# A nanobody against the phage transcriptional regulator AlpA

The nanobody covers a patch of helices and loops on AlpA, a phage transcriptional regulator from Catenulispora. Hydrophobic side chains share this surface with several acidic residues and stretches of accessible backbone.

Target sequence, possibly a single domain: MPPRHVPIRSIRSSADDSLLSIPQVITELGISRATFYRWRSLRKGPASLRLPNGSIRIRRSDLDAFLTACEEPRH

Starting nanobody: QVQLQESGGGLVQAGGSLRLSCAASGNTISNYYMGWYRQAPGKEREFVAGINRGNTAYADSVKGRFTISRDNAKNTVYLQMNSLKPEDTAVYYCAAFSFGALVSYWGQGTQVTVSS

Folding the sequences together gives this model.
């Protein structure tokens, strides 16, 4: 059985753990802004950071953790 | 539901190139965020590259050396790997992500070995 996810906390690239803005994430994933905020309202989606100015950023590593945690469908 | 089959892995000398393919069946790849991941022995699986429509993303360790692309007519995603290093040695997995259902589909993987 292929693994559905891997613990990824220890693999983070220290030099390249970029902070992505919400527009950057929605463009990369090809989703709508409404979908992204719906994930947040349901407490789904990637972990995020709130900057002092109130804006939200997503670490590359946290986006990857979210993606790899998506479940394989069962039959 | 989509089935994914990776191919194109093998043994290559450092500095060499290799092209991986991920053939999909059961649904069109245009409906998914498609990605390549890799897992080296004793390490956790890590992101390599992703593509949705015309938007691409890469892990910093492969930027400038690897290129993800897709051919919708062949329902296939590619990973062109140039300037290969021994650190690139891993099993490479293709993945498809459906964000409407928050589910993922994975291939069985293909081994890439880069000798020094």
């Amino acid at each position: 059985m292929p693994p559905r996810h891997v613990p990824i906390r220890s693999i983070r690239s220290s030099a390249d753990d970029s902070l992505l803005s919400i527009p950057q994430v929605i463009t990369e994933l090809g989703i709508s802004r409404a979908t992204f905020y719906r994930w947040r309202s349901l407490r789904k989606g990637p972990a995020s950071l709130r900057l002092p100015n109130g804006s939200i950023r997503i670490r590359r590593s946290d986006l990857d953790a979210f993606l790899t945690a998506c479940e394989e469908p069962r039959h | 539901q989509v089935q994914l089959q990776e191919s194109g892995g093998g043994l290559v000398q450092a500095g060499g190139s290799l092209r991986l393919s991920c053939a999909a069946s059961g649904n069109t790849i245009s409906n998914y965020y498609m990605g390549w991941y890799r897992q080296a022995p004793g390490k956790e699986r890590e992101f390599v590259a992703g593509i949705n429509r015309g938007n691409t993303a890469y892990a910093d360790s492969v930027k400038g050396r690897f290129t993800i692309s897709r051919d919708n007519a062949k329902n296939t995603v590619y990973l062109q790997m140039n300037s290969l290093k021994p650190e690139d040695t891993a099993v490479y997995y293709c993945a498809a992500f459906s964000f409407g259902a928050l589910v993922s589909y994975w291939g069985q993987g293909t081994q890439v070995t880069v000798s020094s």

All structures and binding outcomes here are computed predictions, not measurements. Numbering is sequential along each chain and follows no antibody scheme.

At the start, the binder's CDR1 and CDR2 meet target Thr27, Glu28 and Leu29. CDR3 spans the target from Leu29, Ile31 and Trp39, across Phe66 and Leu67, to the Cys70 to Pro73 loop. The framework reaches target Asp16, Asp64, Thr68 and Glu72. Every swap is made in the binder, on the current lead.

## Design 1

Phe99 to Leu with Ser104 to Ala is a predicted gain for binding. In CDR3, Leu99 keeps the packing against target Leu29, Ile31 and Trp39 but lets go of Leu67. Ala104 gives up serine's contacts with target Cys70, including a hydrogen bond, while its backbone stays bonded to target Glu71. A smaller aliphatic side chain may fit the hydrophobic patch more easily, though either swap could be responsible. Both are carried forward.

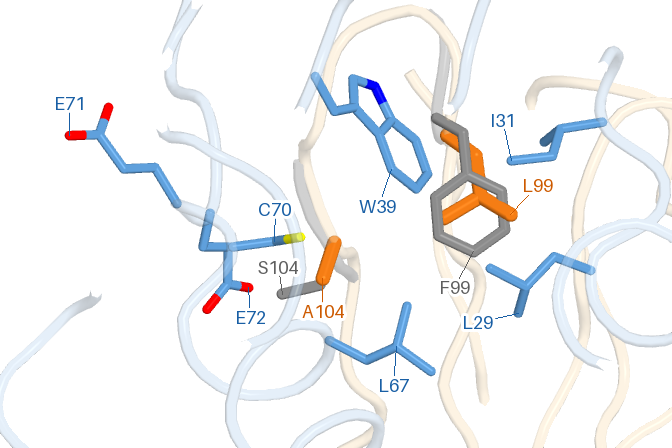
Phe99 to Leu and Ser104 to Ala, with old side chains gray, new ones orange, and target residues including Trp39, Cys70 and Glu71 blue. Here and below, any dashes link polar atoms that lie close in one sampled model; the text goes by what most predictions agree on, which may be fewer bonds.

## Design 2

Ala57 to Asn, Val103 to Trp and Tyr105 to Trp, compared with the current lead, are predicted to reduce affinity sharply. In the lead, CDR2's Ala57 rests on target Glu28, and both CDR3 residues lie against target Pro73. The variant cannot be placed reliably. Two indole rings may be too much bulk around one proline.

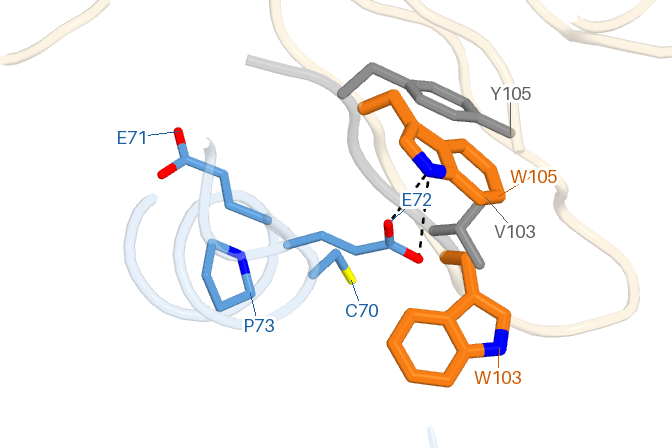
Val103 to Trp and Tyr105 to Trp beside target Cys70 through Pro73.

## Design 3

Phe97 to Tyr with Tyr105 to Val is expected to be detrimental to binding. The lead's Phe97 covers target Leu67, and its Tyr105 meets target Pro73. With no dependable model of the new complex, the cause is uncertain: a hydroxyl may be unwelcome beside leucine, or valine may poorly replace a ring stacked on proline.

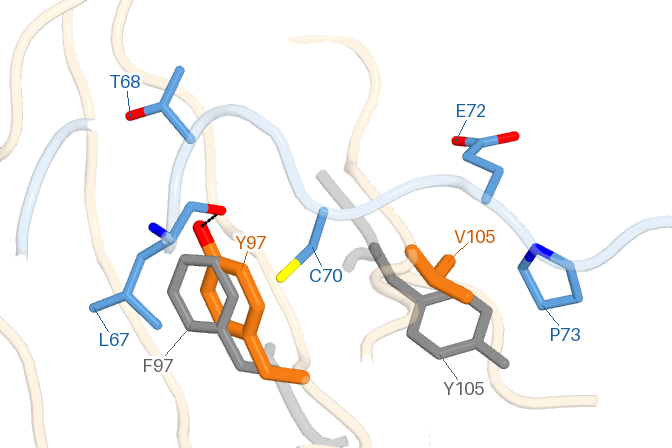
Phe97 to Tyr and Tyr105 to Val with target Leu67, Thr68 and Pro73.

## Design 4

The Thr28 to Ser and Asn52 to Gly swaps greatly reduce predicted affinity. Binder Thr28, in CDR1, has no lasting target contact, while Asn52 in CDR2 touches target Leu29 and hydrogen-bonds to its backbone. Glycine removes that side chain and may loosen the loop in this particular sequence. The variant's placement is unresolved, however, and the two effects cannot be separated.

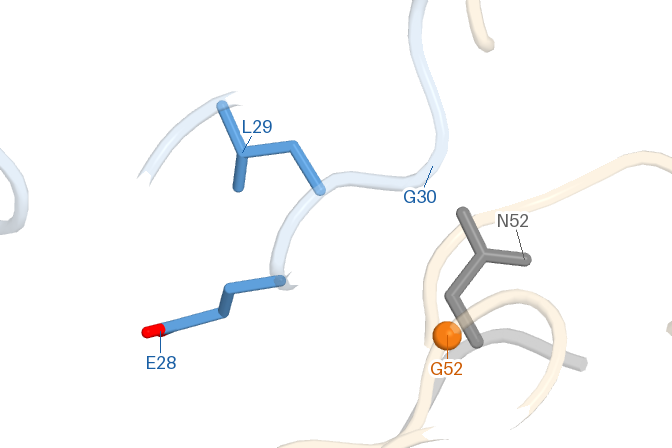
Asn52 to Gly, overlaid on the earlier pose, near target Glu28, Leu29 and Gly30.

## Design 5

The binder is changed by Leu99 to Asn and Leu102 to Ile, and severe impairment of binding is predicted. Both CDR3 leucines contact target Trp39 in the lead. Leu99 also reaches target Leu29 and Ile31, and Leu102 target Lys44, Phe66 and Cys70. No convincing complex emerges. Burying a polar amide among hydrophobic groups is a plausible cost, and isoleucine's different branching may add to it.

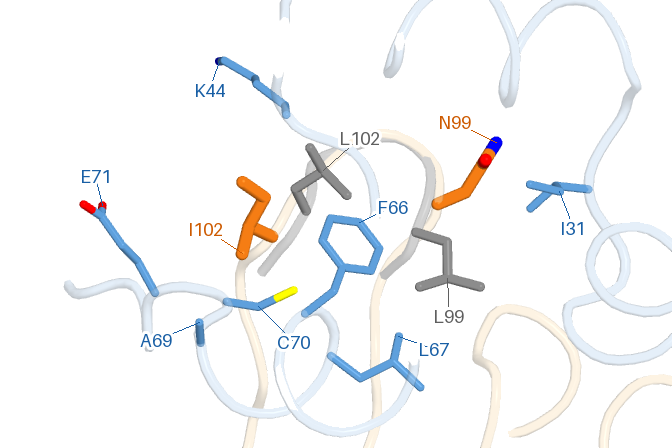
Leu99 to Asn and Leu102 to Ile, set on the earlier pose, with target Ile31, Lys44 and Phe66.

## Design 6

Asn52 to Leu with Ala104 to Lys is a large predicted loss for binding. Leucine cannot supply asparagine's hydrogen bond to the backbone of target Leu29. Lysine adds a long, charged side chain where the binder's backbone pairs with target Glu71. Crowding there could outweigh any attraction to the acidic loop, although the new geometry is uncertain.

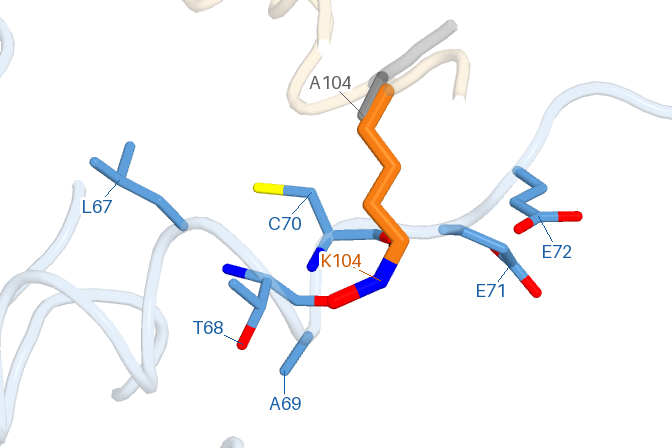
Ala104 to Lys alongside target Leu67 through Glu72.

## Design 7

Tyr33 to Lys and Tyr105 to Leu are predicted to leave affinity far below that of the current lead. Tyr33, in CDR1, hydrogen-bonds to target Glu28 and lies against Glu28, Leu29 and Leu67. Lysine could in principle pair with the glutamate, but it lacks a flat face for the leucines. The ring against target Pro73 goes too, which may help explain why no clear binding mode appears.

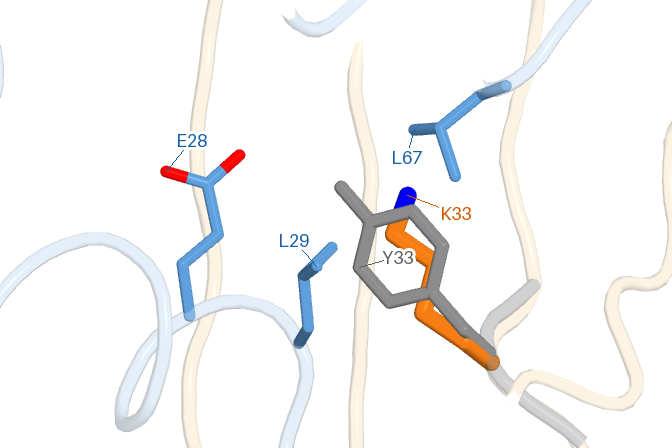
Tyr33 to Lys, superimposed on the earlier pose, with target Glu28, Leu29 and Leu67.

## Design 8

Asn55 to Ala with Ser98 to Asp is modelled as beneficial for binding. In CDR2, Ala55 replaces a hydrogen bond to the backbone of target Thr27 with simple packing. Binder Asn52 leaves target Leu29 to bond with the backbone of Thr27 and Glu28, and framework Tyr37 picks up target Asp64. CDR3 position 98 has no stable target contact before or after. The gain may reflect CDR2 settling differently, or an indirect effect of Asp98. The current lead takes both swaps.

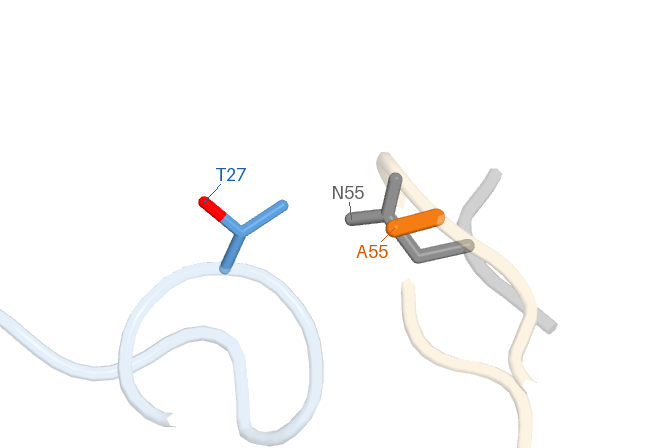
Asn55 to Ala next to target Thr27.

## Design 9

The Tyr33 to Met and Asn52 to Tyr swaps strongly reduce computed affinity. Methionine is hydrophobic enough for target Leu29 and Leu67 but cannot donate tyrosine's hydrogen bond to Glu28. At binder position 52, a large ring replaces the amide bonded to target Thr27 and Glu28. Lost bonds and crowding are both plausible, with no trustworthy structure to decide between them.

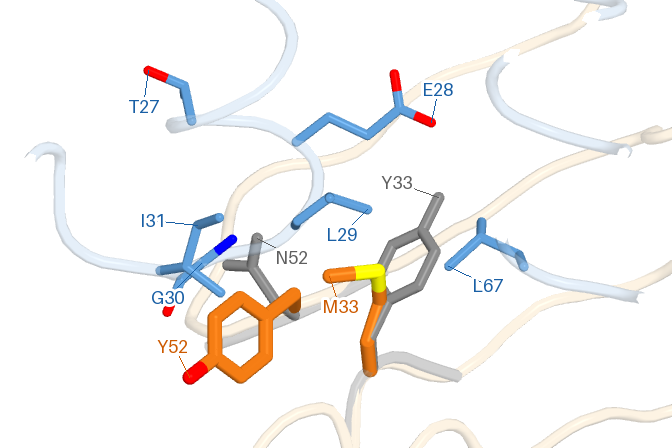
Tyr33 to Met and Asn52 to Tyr, overlaid on the earlier pose, with target Thr27 through Ile31 and Leu67.

## Design 10

The binder takes Asn52 to Gly, Arg53 to Ile and Ala101 to Pro, and enhanced binding is predicted. Gly52 gives up the hydrogen bonds to target Thr27 and Glu28 and the packing on Gly30, and only grazes Glu28. Ile53 brushes target Gly30, while Pro101, like the alanine before it, has no steady partner.

These contacts do not explain the gain. Proline may stiffen CDR3, or CDR2 may change shape. All three swaps are kept, and since Gly52 also appears in design 4, its effect may depend on the accompanying changes.

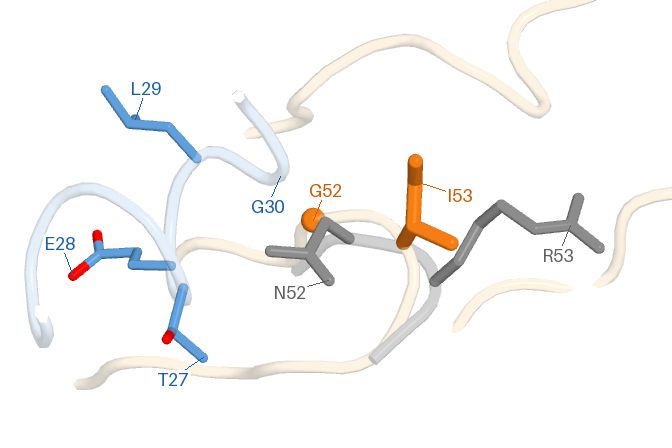
Asn52 to Gly and Arg53 to Ile beside target Thr27 through Gly30.

## Design 11

Leu99 to Pro with Tyr105 to Asn is a major loss for predicted binding. The swaps remove both the leucine against target Leu29, Ile31 and Trp39 and the ring against target Pro73. The variant has no well-defined position, perhaps because CDR3 loses packing at two sites while proline restricts its backbone.

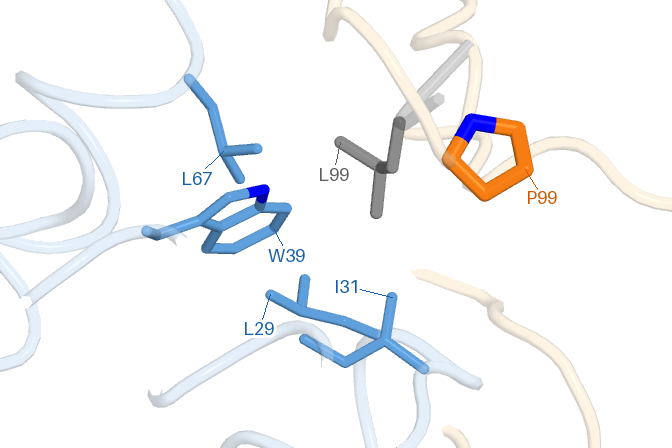
Leu99 to Pro, set on the earlier pose, facing target Leu29, Ile31 and Trp39.

## Design 12

Gly52 to Glu and Leu102 to Pro are predicted to cut affinity steeply relative to the current lead. The first puts a negative charge near target Glu28, and the second removes the leucine covering target Trp39, Phe66 and Cys70. Repulsion and lost hydrophobic contact are reasonable explanations, but the modelled complex is too uncertain to confirm either.

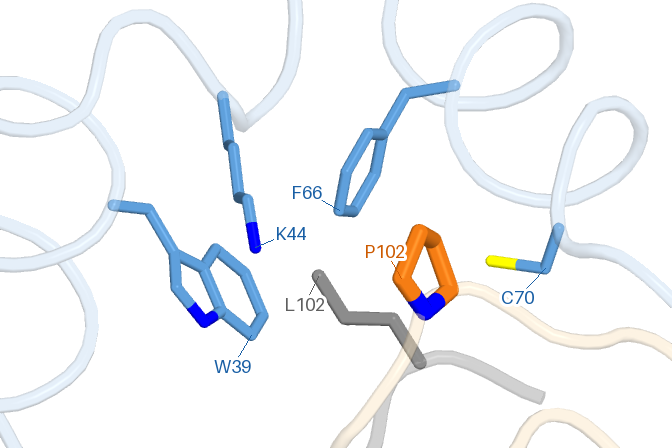
Leu102 to Pro, superimposed on the earlier pose, with target Trp39, Phe66 and Cys70.

## Design 13

Met34 to Val with Gly54 to Val is expected to benefit binding. Neither residue at CDR1 position 34 engages the target consistently. Val54 in CDR2 adds only a glancing touch on target Thr27, and framework Trp106 loses its contact with target Glu72. The contacts offer little explanation, so the effect may lie in loop shape or internal packing. Both swaps join the current lead.

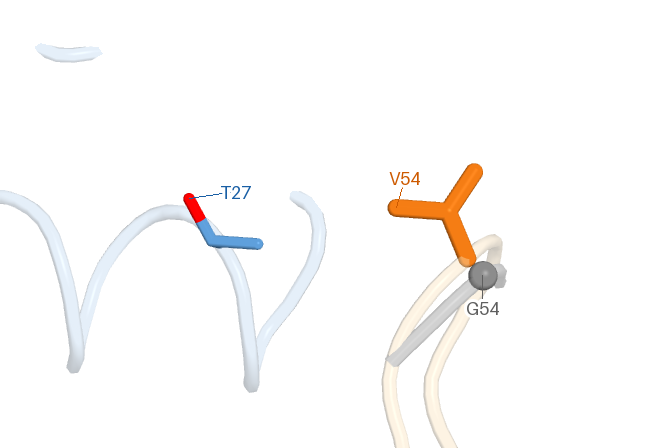
Gly54 to Val near target Thr27.

## Design 14

The Val34 to Met, Ile53 to Arg and Val103 to Arg swaps reduce predicted affinity. Binder position 34 stays out of contact. Ile53 by now sits against target Gly30, which arginine hardly reaches. Arg103 abandons valine's packing on target Pro73 and merely skims Cys70. Both sites seem better served by nonpolar side chains, though no swap is isolated here.

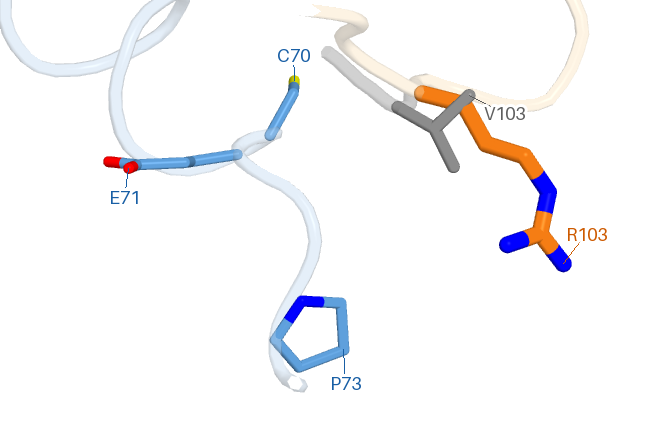
Val103 to Arg with target Cys70, Glu71 and Pro73.

## Design 15

The binder is changed by Tyr33 to Phe, Ile53 to Arg and Ala104 to Ser, and the computed result is impaired binding. Phe33 retains the ring's packing but loses the hydrogen bond to target Glu28, and Arg53 again loosens the contact with target Gly30. Ser104 regains its bond to the backbone of target Cys70, and binder Trp106 returns to target Glu72. These additions apparently fail to offset the losses.

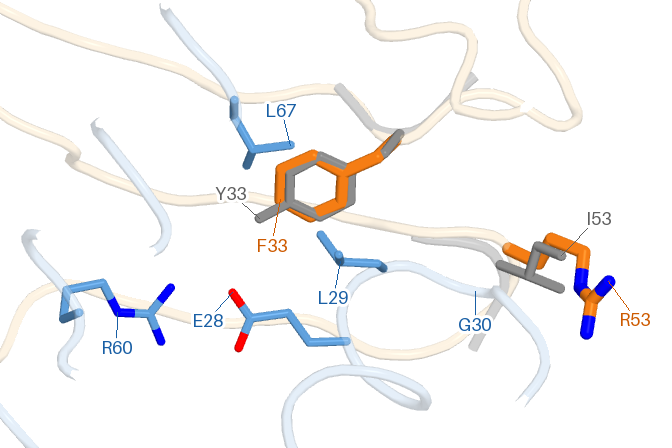
Tyr33 to Phe and Ile53 to Arg with target Glu28, Leu29, Gly30 and Leu67.

## Design 16

Phe97 to Ile with Ala104 to Asp is a heavy predicted loss for binding. Isoleucine removes the aromatic face on target Leu67. Aspartate puts a carboxylate where alanine fits against target Cys70, close to the acidic Glu71 and Glu72. This could disrupt the backbone pairing, although there is no reliable new structure to inspect.

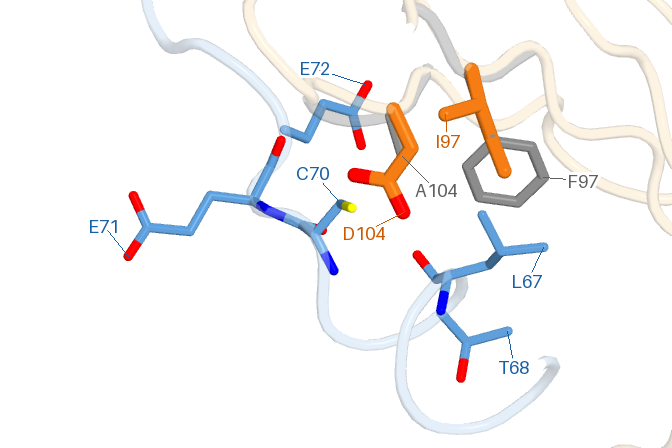
Ala104 to Asp and Phe97 to Ile, overlaid on the earlier pose, with target Leu67, Cys70 and Glu71.

## Design 17

Tyr32 to Met and Val103 to Leu, compared with the current lead, are predicted to enhance affinity. The longer Leu103 holds on to target Pro73 and also reaches Glu71, while binder Trp106 recovers its packing on target Glu72. CDR1 position 32 has no persistent contact either way. Fuller coverage of the target loop is a plausible cause, though Met32 may contribute indirectly. Both swaps are retained.

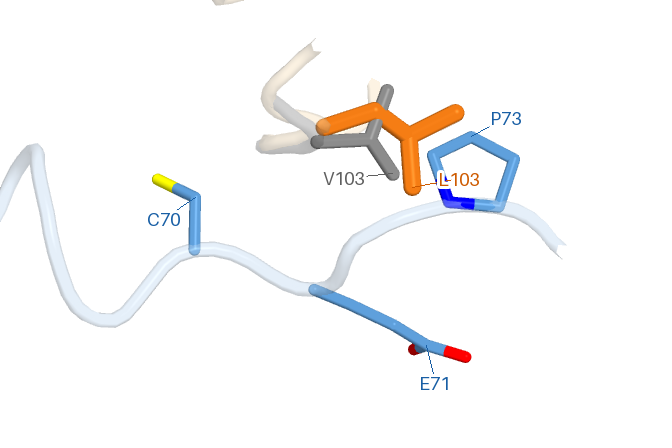
Val103 to Leu beside target Cys70, Glu71 and Pro73.

## Design 18

Ile53 to Asp with Ala104 to Leu is expected to be highly detrimental to binding. Ile53 only lightly touches target Gly30 in the lead, but aspartate brings negative charge toward the stretch bearing Glu28. Leu104 may be too large to let the backbone bond to target Glu71 form. Both ideas are tentative, as the variant's orientation is unclear.

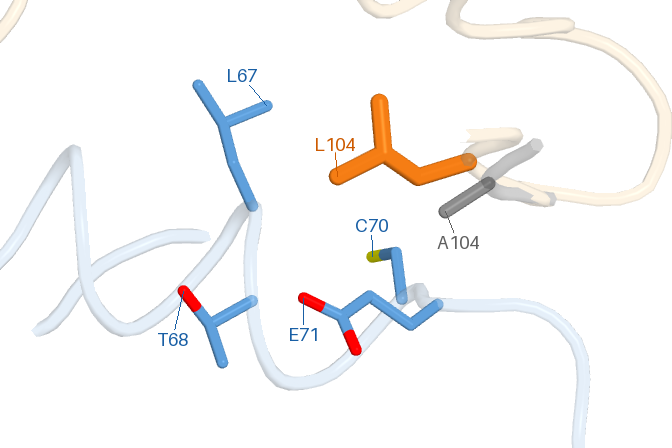
Ala104 to Leu with target Leu67, Thr68, Cys70 and Glu71.

## Design 19

The Gly52 to Asp, Leu99 to Arg and Tyr105 to Ser swaps drastically reduce modelled affinity. Judged from the lead, they place an acid near target Glu28, drive a charge into the target's Leu29, Ile31 and Trp39 patch, and take the ring away from target Pro73. Any of these could account for the lack of a credible complex.

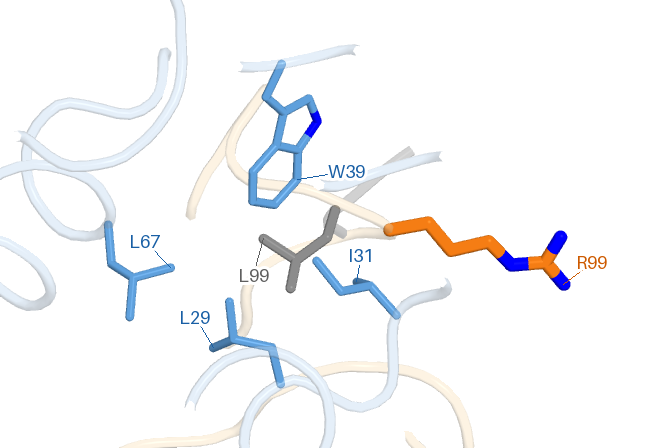
Leu99 to Arg, set on the earlier pose, facing target Leu29, Ile31 and Trp39.

## The final design

Design 17 is the best overall, with a confidently modelled interface and far better predicted binding than the starting nanobody. Its new residues are Met32 and Val34 in CDR1; Gly52, Ile53, Val54 and Ala55 in CDR2; and Asp98, Leu99, Pro101, Leu103 and Ala104 in CDR3.

Final sequence: QVQLQESGGGLVQAGGSLRLSCAASGNTISNMYVGWYRQAPGKEREFVAGIGIVATAYADSVKGRFTISRDNAKNTVYLQMNSLKPEDTAVYYCAAFDLGPLLAYWGQGTQVTVSS

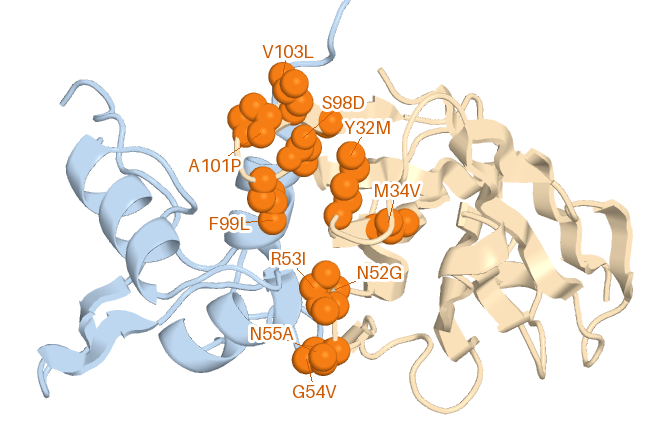
The whole final complex, with the target pale blue, the binder pale orange and side chains that differ from the start as orange spheres.

## What this target wants from a binder

The predictions favor a hydrophobic CDR3 face, although preferences at single positions are inferred from grouped swaps. Binder Phe97 covers target Leu67, and Leu99 and Leu102 share the patch around target Trp39. Leu103 and the ring of Tyr105 meet target Pro73. Between them, a small, uncharged residue such as Ala104 suits the backbone pairing with target Glu71.

Outside CDR3, the favored designs keep Tyr33, which offers a ring to target Leu29 and Leu67 and a hydroxyl to Glu28. Small or nonpolar CDR2 residues can serve along target Thr27 to Gly30, even at the expense of hydrogen bonds. Framework Tyr37, Phe47, Asp60 and Trp106 complete the interface, with no alternatives tested.

The predictions argue against polar residues or proline in place of binder Leu99, proline at 102, arginine at 103, and bulk or charge at 104. They also disfavor designs with large or acidic side chains at 52, charge at 53, or replacements for Tyr33, Phe97 or Tyr105.